The starting design is a 90-residue minibinder that lays its third helix across a largely helical face of its target, the small subunit of bacterial propanediol dehydratase.

Target sequence: MRISRETLEYQAQIAEQMQRHAIARNLRRAGELIAIPDSRILEIYNALRPYRSSTEELLAIADELEYQYQATINAAFIRESAEVYRQRDKLRKKEA

Starting design: QKRAEEAEEIIERAFERIDRATEEGGSPEAIIEILVSAYLALMEFIADDDDGSDDDFDFFLSDDDDDEFFADRFFLAMAAKYAAKYLSSQ

Here is the predicted structure of the unmutated complex.
Amino acid sequence: MRISRETLEYQAQIAEQMQRHAIARNLRRAGELIAIPDSRILEIYNALRPYRSSTEELLAIADELEYQYQATINAAFIRESAEVYRQRDKLRKKEA
Amino acid sequence: QKRAEEAEEIIERAFERIDRATEEGGSPEAIIEILVSAYLALMEFIADDDDGSDDDFDFFLSDDDDDEFFADRFFLAMAAKYAAKYLSSQ
């Protein structure tokens, strides 16, 4: 049986009923990643590390997640990272 | 406390293995095995001393002052996805 976004959402609901809110948040983020190819997920992970991406690159990833994969939680998360990295000077540097 | 240090070591070790596998041109399957291993180790760690709270799940991941905060949170989502897929295919 294949795992699906709906299965992970169901598991997240169970985790919330058990007062495991952090696990539930993680399962919902995971559910959004189901349809994304393995190689693309690894690219996004590496792009999200500090000093790896420009603001424009992170926002483009967030748009892809939101509009192509309907991954709204992850899209918001990555948009937040772009702003935090801008504020803390952790975006990609030209000579890094 | 000491438990936070142990969980941090599990994550750090997993990051190092992923970085090494990526540099060596490792297959996605090798990286998936690392993610599944790390997720299961963290779940065993939490369950071993769990009092019904999931503070331990968030505790070892640093606050938003940590350079790798966003990557760590995304890493945990990756790990949960692949752990679920891997176990369901057995």

On that third helix, Phe70, Phe74 and Met78 cover a hydrophobic patch that includes target Ile41, Tyr45, Leu48 and Phe77, while binder Tyr82 hydrogen-bonds to target Asp38. The acidic loop before the helix forms salt bridges with target Arg20, Arg25, Arg49, Arg88 and Lys90. All structures and binding changes here are computed, not measured, and reflect how a structure prediction model rates each interface.

Problem: Binder Glu68 pairs with target Arg49 and touches Pro50, while binder Phe70 rests on target Phe77, Glu80, Ser81, Val84 and Tyr85. What does p.Glu68Asp + p.Phe70Ile do?

Solution: Predicted binding is weaker, and the start remains the working design. The model cannot place this variant reliably, so the cost of either smaller side chain is unclear.

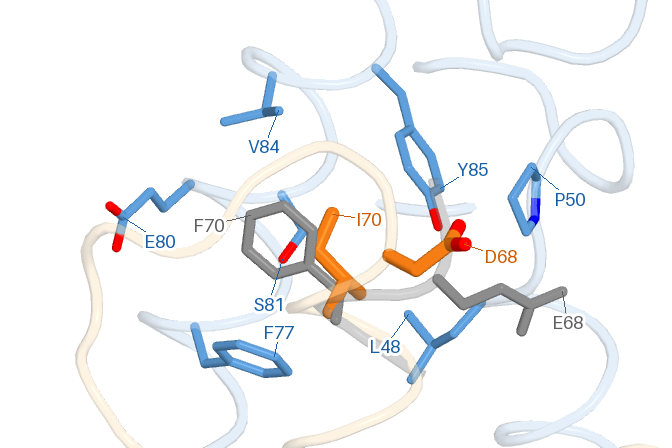
Close-up of p.Glu68Asp + p.Phe70Ile near target Pro50, Phe77 and Tyr85, with old side chains gray, new ones orange and target residues blue. In every panel, a dashed line is a polar contact in that particular model; the text goes by what most predictions agree on, which may be fewer bonds.

Problem: Binder Asp67 and Glu68 form salt bridges with target Lys90 and Arg49, respectively. How does p.Asp67Glu + p.Glu68Trp fare?

Solution: Predicted binding is essentially unchanged, and neither substitution is kept. Glu67 retains its bridge, reaches target Pro50 and makes a backbone hydrogen bond to target Tyr85. Trp68 lies against target Arg49, so new contacts may offset its lost charge pairing.

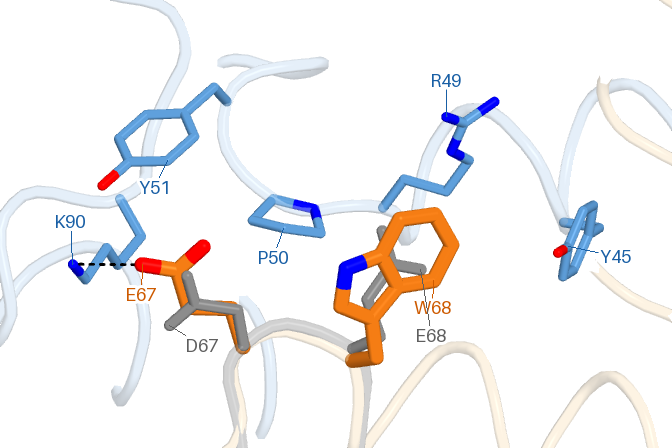
The substitutions p.Asp67Glu + p.Glu68Trp beside target Arg49, Pro50 and Lys90.

Problem: Binder Ser53 grazes target Arg20, and binder Phe70 covers the patch around target Phe77 and Tyr85. What follows from p.Ser53Gly + p.Phe70Ile?

Solution: The design ranks worse and is dropped. Glycine may loosen the loop, but there is no dependable structure to explain the result.

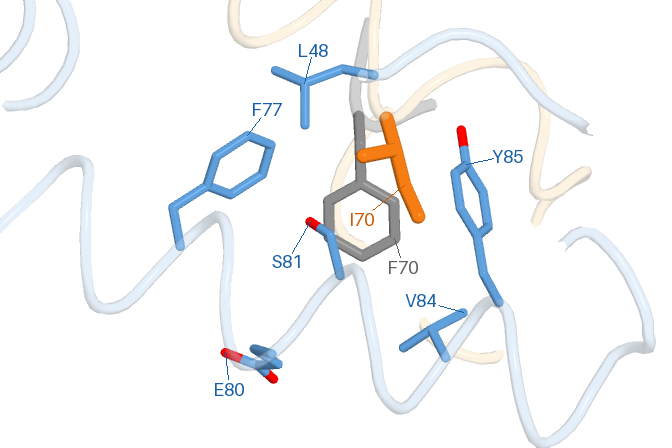
The p.Phe70Ile site with target Phe77, Val84 and Tyr85.

Problem: Binder Pro28 brushes target Asp38, and binder Phe70 sits by target Phe77. Binder Ala77 touches target Arg29 and makes a backbone hydrogen bond to target Asn26. What about p.Pro28Ile + p.Phe70Ile + p.Ala77Ile?

Solution: It comes out behind in the prediction, so the working design stands. Its placement is uncertain, and no single isoleucine can be blamed.

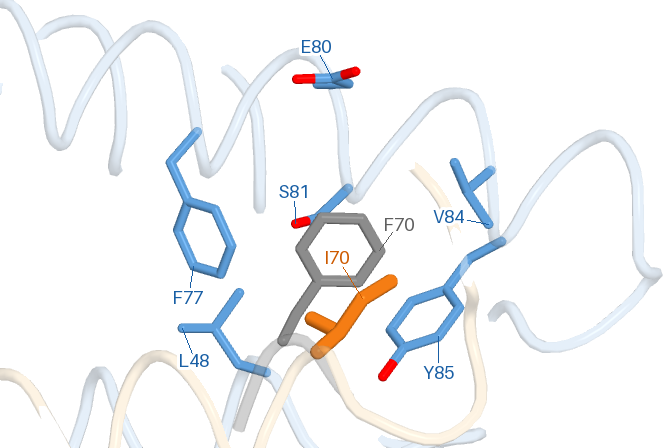
A view of p.Phe70Ile among target Leu48, Phe77 and Ser81.

Problem: Binder Phe15 leans on target Tyr45, and binder Ala77 on target Arg29. Binder Lys81 lies against target Leu33, Ile34 and Ile41, hydrogen-bonding to the target backbone at Leu33 and Ile36. How does p.Phe15Met + p.Ala77Ile + p.Lys81Leu compare?

Solution: Predicted binding is stronger, and this becomes the working design. Met15 keeps the contact with target Tyr45, Ile77 extends to target Ala30, and Leu81 settles on target Ala30, Leu33 and Ile34. Binder Phe74 also gains target Phe77. Aliphatic side chains plausibly suit this nonpolar surface, covering it without burying a charge, though the three substitutions cannot be credited separately.

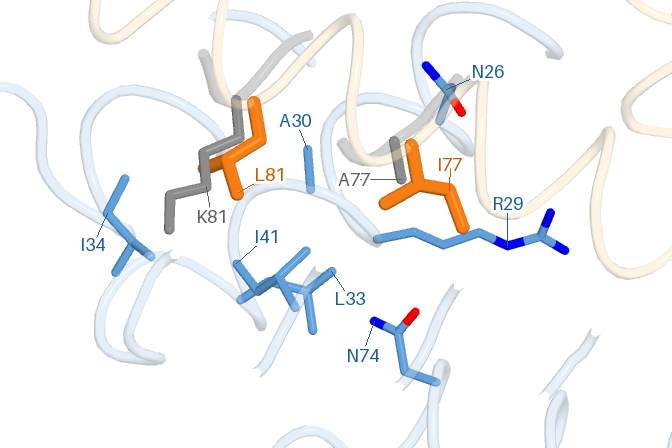
The substitutions p.Ala77Ile + p.Lys81Leu with target Arg29, Ala30, Leu33 and Ile34.

Problem: Binder Phe74 nestles among target Leu33, Ile44, Tyr45, Leu48 and Phe77. Binder Met15 and, faintly, Phe75 also touch target Tyr45. What happens with p.Met15Leu + p.Phe74Ile + p.Phe75Met?

Solution: The design ranks far worse and is discarded. No trustworthy arrangement emerges, but a short, branched isoleucine may be unable to fill the space that the Phe74 ring occupies.

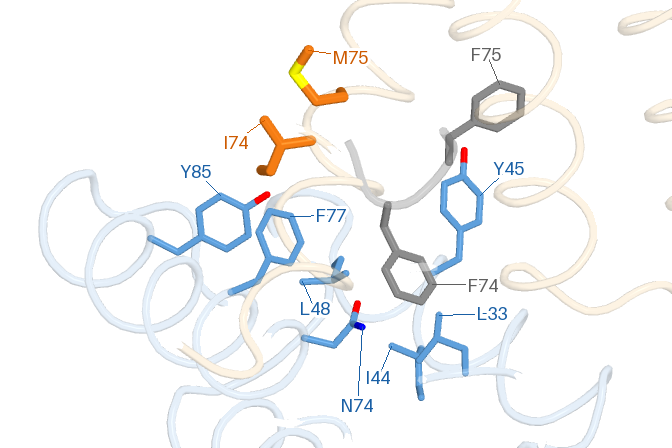
The substitutions p.Phe74Ile + p.Phe75Met, overlaid on the earlier design's pose, near target Tyr45, Leu48 and Phe77.

Problem: Binder Ile32 contacts target Asp38, while binder Ile46 and Ser88 skim target Arg20 and Ile3, respectively. Where does p.Ile32Asn + p.Ile46Asp + p.Ser88Asn land?

Solution: Predicted binding is reduced, and nothing carries forward. Asp46 gains a salt bridge with target Arg20 and Asn88 hydrogen-bonds to the backbone of target Met1, but Asn32 hardly reaches target Asp38. The new polar contacts may not repay the loss of two hydrophobic side chains from the second helix.

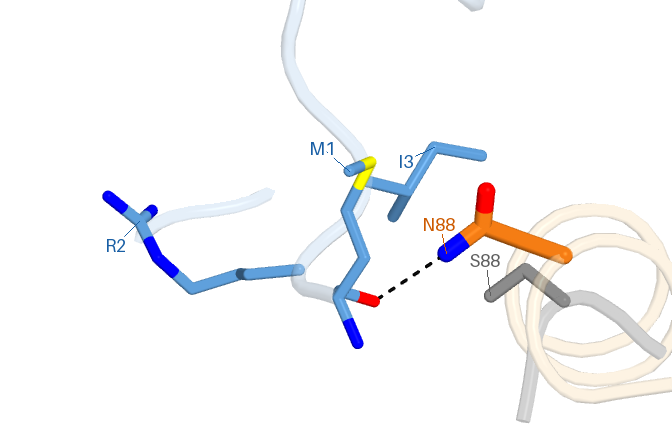
The p.Ser88Asn site beside target Met1, Arg2 and Ile3.

Problem: Binder Phe70 still lies on target Phe77, Glu80, Ser81, Val84 and Tyr85, while binder Asp72 has no consistent target partner. What does p.Phe70Ile + p.Asp72Gln bring?

Solution: It comes out ahead in the prediction, and both substitutions join the working design. Ile70 trades target Glu80 for Leu48, a more hydrophobic neighbor, while Gln72 finds no steady partner. Binder Asp64 gains a salt bridge to target Arg88, and binder Ser88 meets target Ile3. Since Ile70 also appears in three designs that rank worse, its value may depend on the accompanying substitutions.

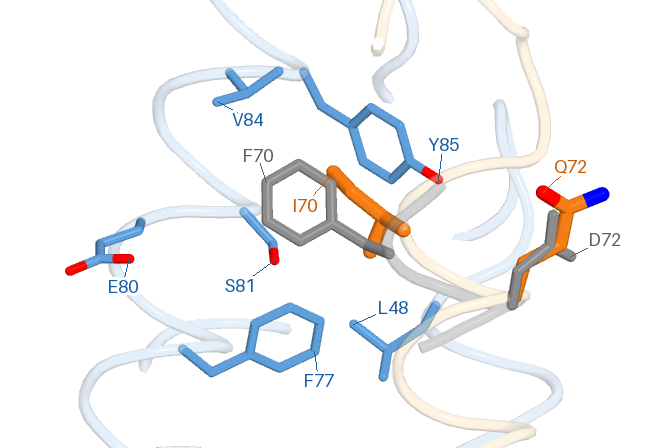
The substitutions p.Phe70Ile + p.Asp72Gln with target Leu48, Phe77 and Tyr85.

Problem: Binder Phe57 now has no stable target contact. Binder Tyr82 hydrogen-bonds to target Asp38 and rests against it and Ile41. What is the effect of p.Phe57Met + p.Tyr82Leu?

Solution: Predicted binding is much weaker, so both are set aside. Met57 only brushes target Ala22, and Leu82 touches target Asp38 without the hydrogen bond. The bridge from binder Asp64 to target Arg88 also goes. Losing tyrosine's ring and hydroxyl is a likely contributor.

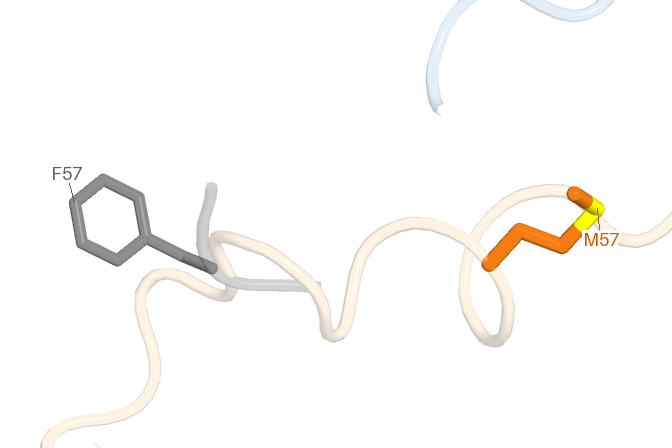
The p.Phe57Met site, with the old binder laid onto the new pose and no target residue near enough to draw.

Problem: Binder Ala80 lightly touches target Asn26 and Ala30, and binder Leu81 covers target Ala30, Leu33 and Ile34. How does p.Ala80Leu + p.Leu81Ser turn out?

Solution: It falls far behind in the prediction and is not kept. The binder's position is unresolved, but serine may leave the hydrophobic patch uncovered, and Leu80 could crowd the interface.

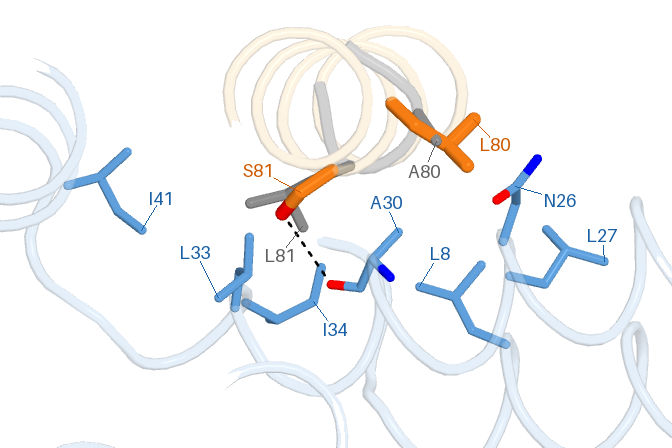
The substitutions p.Ala80Leu + p.Leu81Ser near target Asn26, Ala30, Leu33 and Ile34.

Problem: Binder Asp55 grazes target Ala22, while binder Glu68 pairs with target Arg49 and touches Pro50. What comes of p.Asp55Gln + p.Glu68Tyr?

Solution: Predicted binding is greatly reduced, leaving the working design in place. Gln55 stays peripheral, Tyr68 keeps only target Pro50, and binder Asp64 loses its salt bridge. Removing two acids may weaken attraction to the basic target surface. The Glu68 bridge alone is an unlikely explanation, since the Trp68 design loses it with little net effect.

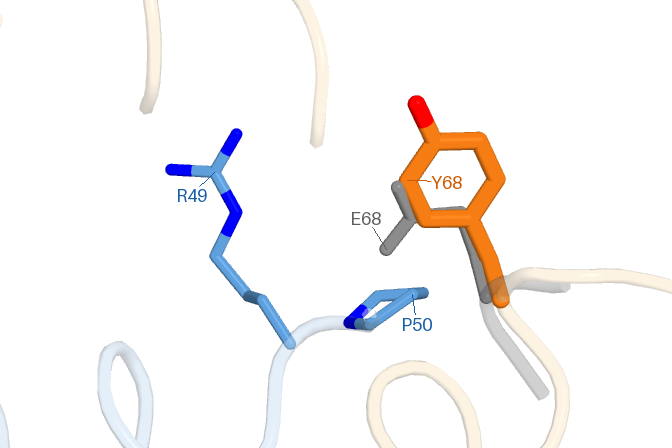
A view of p.Glu68Tyr beside target Arg49 and Pro50.

Problem: Binder Ile46 now rests on target Ile23, and the backbone of binder Leu76 hydrogen-bonds to target Asn26. What does p.Ile46Leu + p.Leu76Pro do?

Solution: This design ranks much worse and is dropped. Leu46 has no lasting target contact, Pro76 loses the hydrogen bond, and binder Ile70 leaves target Val84. Proline lacks the backbone NH that a helix relies on, so it may distort the main binding helix.

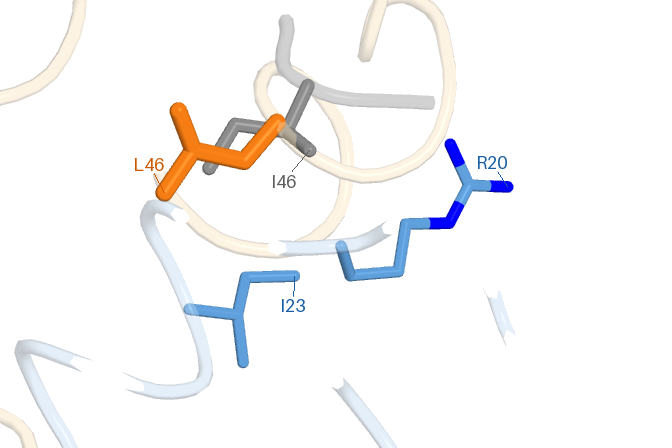
The p.Ile46Leu site with target Arg20 and Ile23.

Problem: Binder Asp55 just reaches target Ala22, and binder Leu81 spans target Ala30, Leu33 and Ile34. How does p.Asp55Glu + p.Leu81Ala fare?

Solution: Predicted binding is far weaker, and neither substitution stays. Glu55 keeps the same charge and faint contact, whereas Ala81 reaches only target Ala30. Binder Lys85 also loses target Ile3. Together with the Ser81 design, this suggests that position 81 needs hydrophobic bulk.

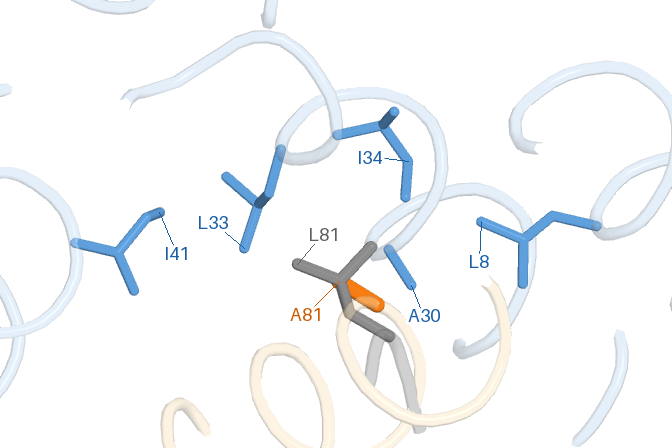
The p.Leu81Ala site facing target Ala30, Leu33 and Ile34.

Problem: Binder Phe74 occupies the pocket lined by target Leu33, Ile44, Tyr45, Leu48 and Phe77, while binder Lys85 lies along target Ile3 and Ile34. What about p.Phe74Leu + p.Lys85Ser?

Solution: The pair comes out far behind in the prediction and is rejected. Both substitutions remove side-chain bulk, which may cost packing, but the modelled complex is too uncertain to confirm that.

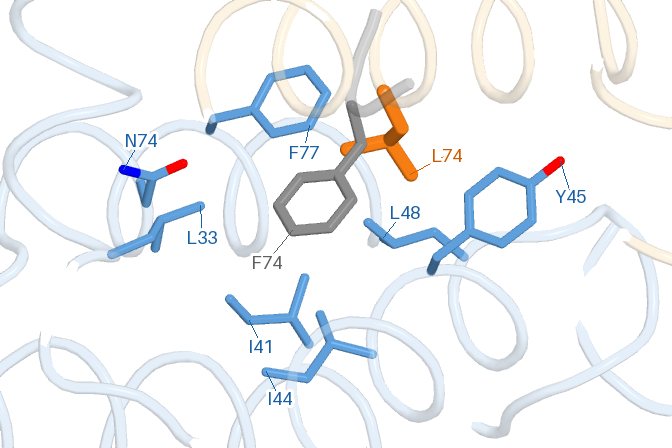
The substitution p.Phe74Leu, superimposed on the earlier design's pose, among target Leu33, Ile44, Tyr45 and Leu48.

Problem: Binder Ile32 sits against target Asp38, and binder Ala47 and Phe75 make glancing contact with target Arg20 and Tyr45, respectively. What follows from p.Ile32Met + p.Ala47Pro + p.Phe75Gly?

Solution: The design ranks far worse, so the working design holds. There is no reliable interface to inspect. Proline and glycine both tend to destabilize helices, so the binder's own fold may suffer.

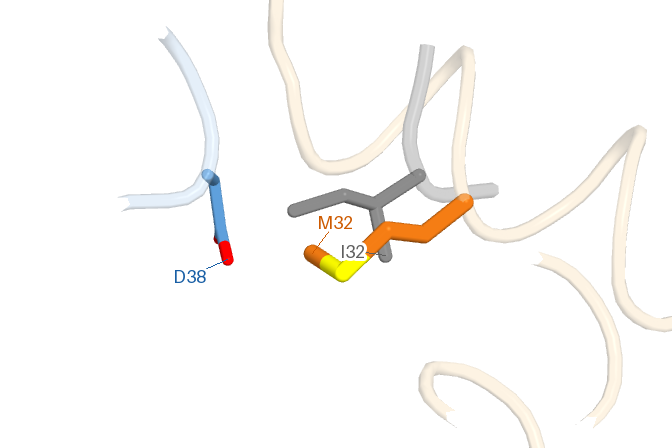
A view of p.Ile32Met next to target Asp38.

Problem: Binder Phe74 contacts target Leu33, Ile44, Tyr45, Leu48 and Phe77, and binder Tyr82 hydrogen-bonds to target Asp38. Where does p.Phe74Leu + p.Tyr82Phe land?

Solution: Predicted binding is sharply reduced, and both are discarded. Leu74 misses target Leu33 and Ile44. Phe82 lies against target Asp38, Ile41 and Leu42 but has no hydroxyl to donate, and binder Asp64 and Glu68 lose their salt bridges. An underfilled pocket and the missing hydrogen bond may both contribute.

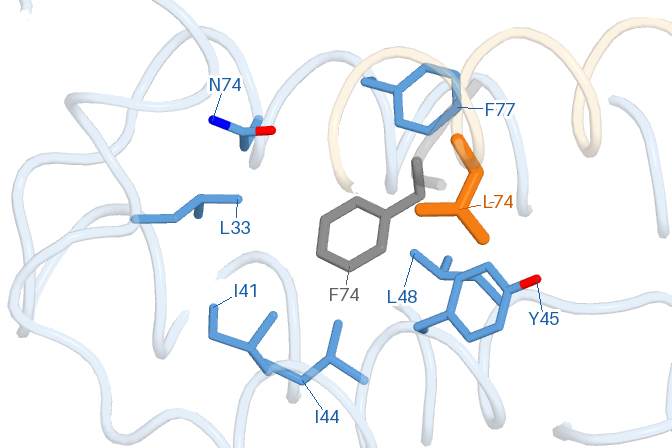
The p.Phe74Leu site surrounded by target Leu33, Ile44, Tyr45 and Phe77.

Problem: Binder Asp50 now only skims target Arg20, and binder Lys85 rests on target Ile3 and Ile34. How does p.Asp50Gly + p.Lys85Arg compare?

Solution: Predicted binding is improved, and both enter the working design. Gly50 has no regular target contact. Arg85 keeps target Ile3 and adds a salt bridge to target Asp38, although it approaches the like-charged target Arg2 and binder Asp64 loses its bridge. Arginine's longer reach may outweigh those costs, but a contribution from glycine cannot be excluded.

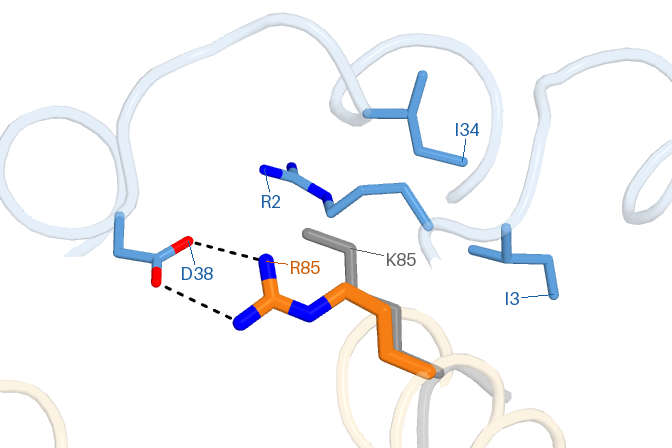
The substitution p.Lys85Arg with target Arg2, Ile3, Ile34 and Asp38.

That design is the best overall. It carries p.Phe15Met + p.Asp50Gly + p.Phe70Ile + p.Asp72Gln + p.Ala77Ile + p.Lys81Leu + p.Lys85Arg, ranks far better than the start, and has a confidently predicted interface.

Final design: QKRAEEAEEIIERAMERIDRATEEGGSPEAIIEILVSAYLALMEFIADDGDGSDDDFDFFLSDDDDDEFIAQRFFLIMAALYAARYLSSQ

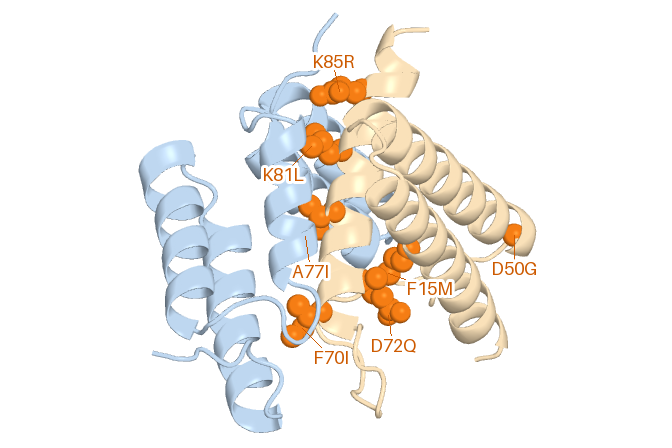
The whole final complex, with the target pale blue, the binder pale orange and side chains that differ from the start as orange spheres.

The predictions favor a binder whose third helix presents a well-filled hydrophobic face. Phe74 sits at its center, among target Leu33, Ile41, Ile44, Tyr45, Leu48 and Phe77, with binder Ile70 and Met78 on either side. Binder Ile77 and Leu81 supply aliphatic bulk over target Ala30, Leu33 and Ile34. At the edge, target Asp38 takes a hydrogen bond from binder Tyr82 and a salt bridge from binder Arg85, while binder Asp19, Asp58 and Asp67 pair with target Arg49, Arg25 and Lys90, respectively.

The predictions disfavor designs with isoleucine or leucine at binder position 74, a small side chain at 81, no tyrosine hydroxyl at 82, proline within a helix, or the acids at 55 and 68 removed together. Trading the second helix's isoleucines at 32 and 46 for polar residues also looks unpromising. Every variant combines substitutions, so each of these preferences remains an inference.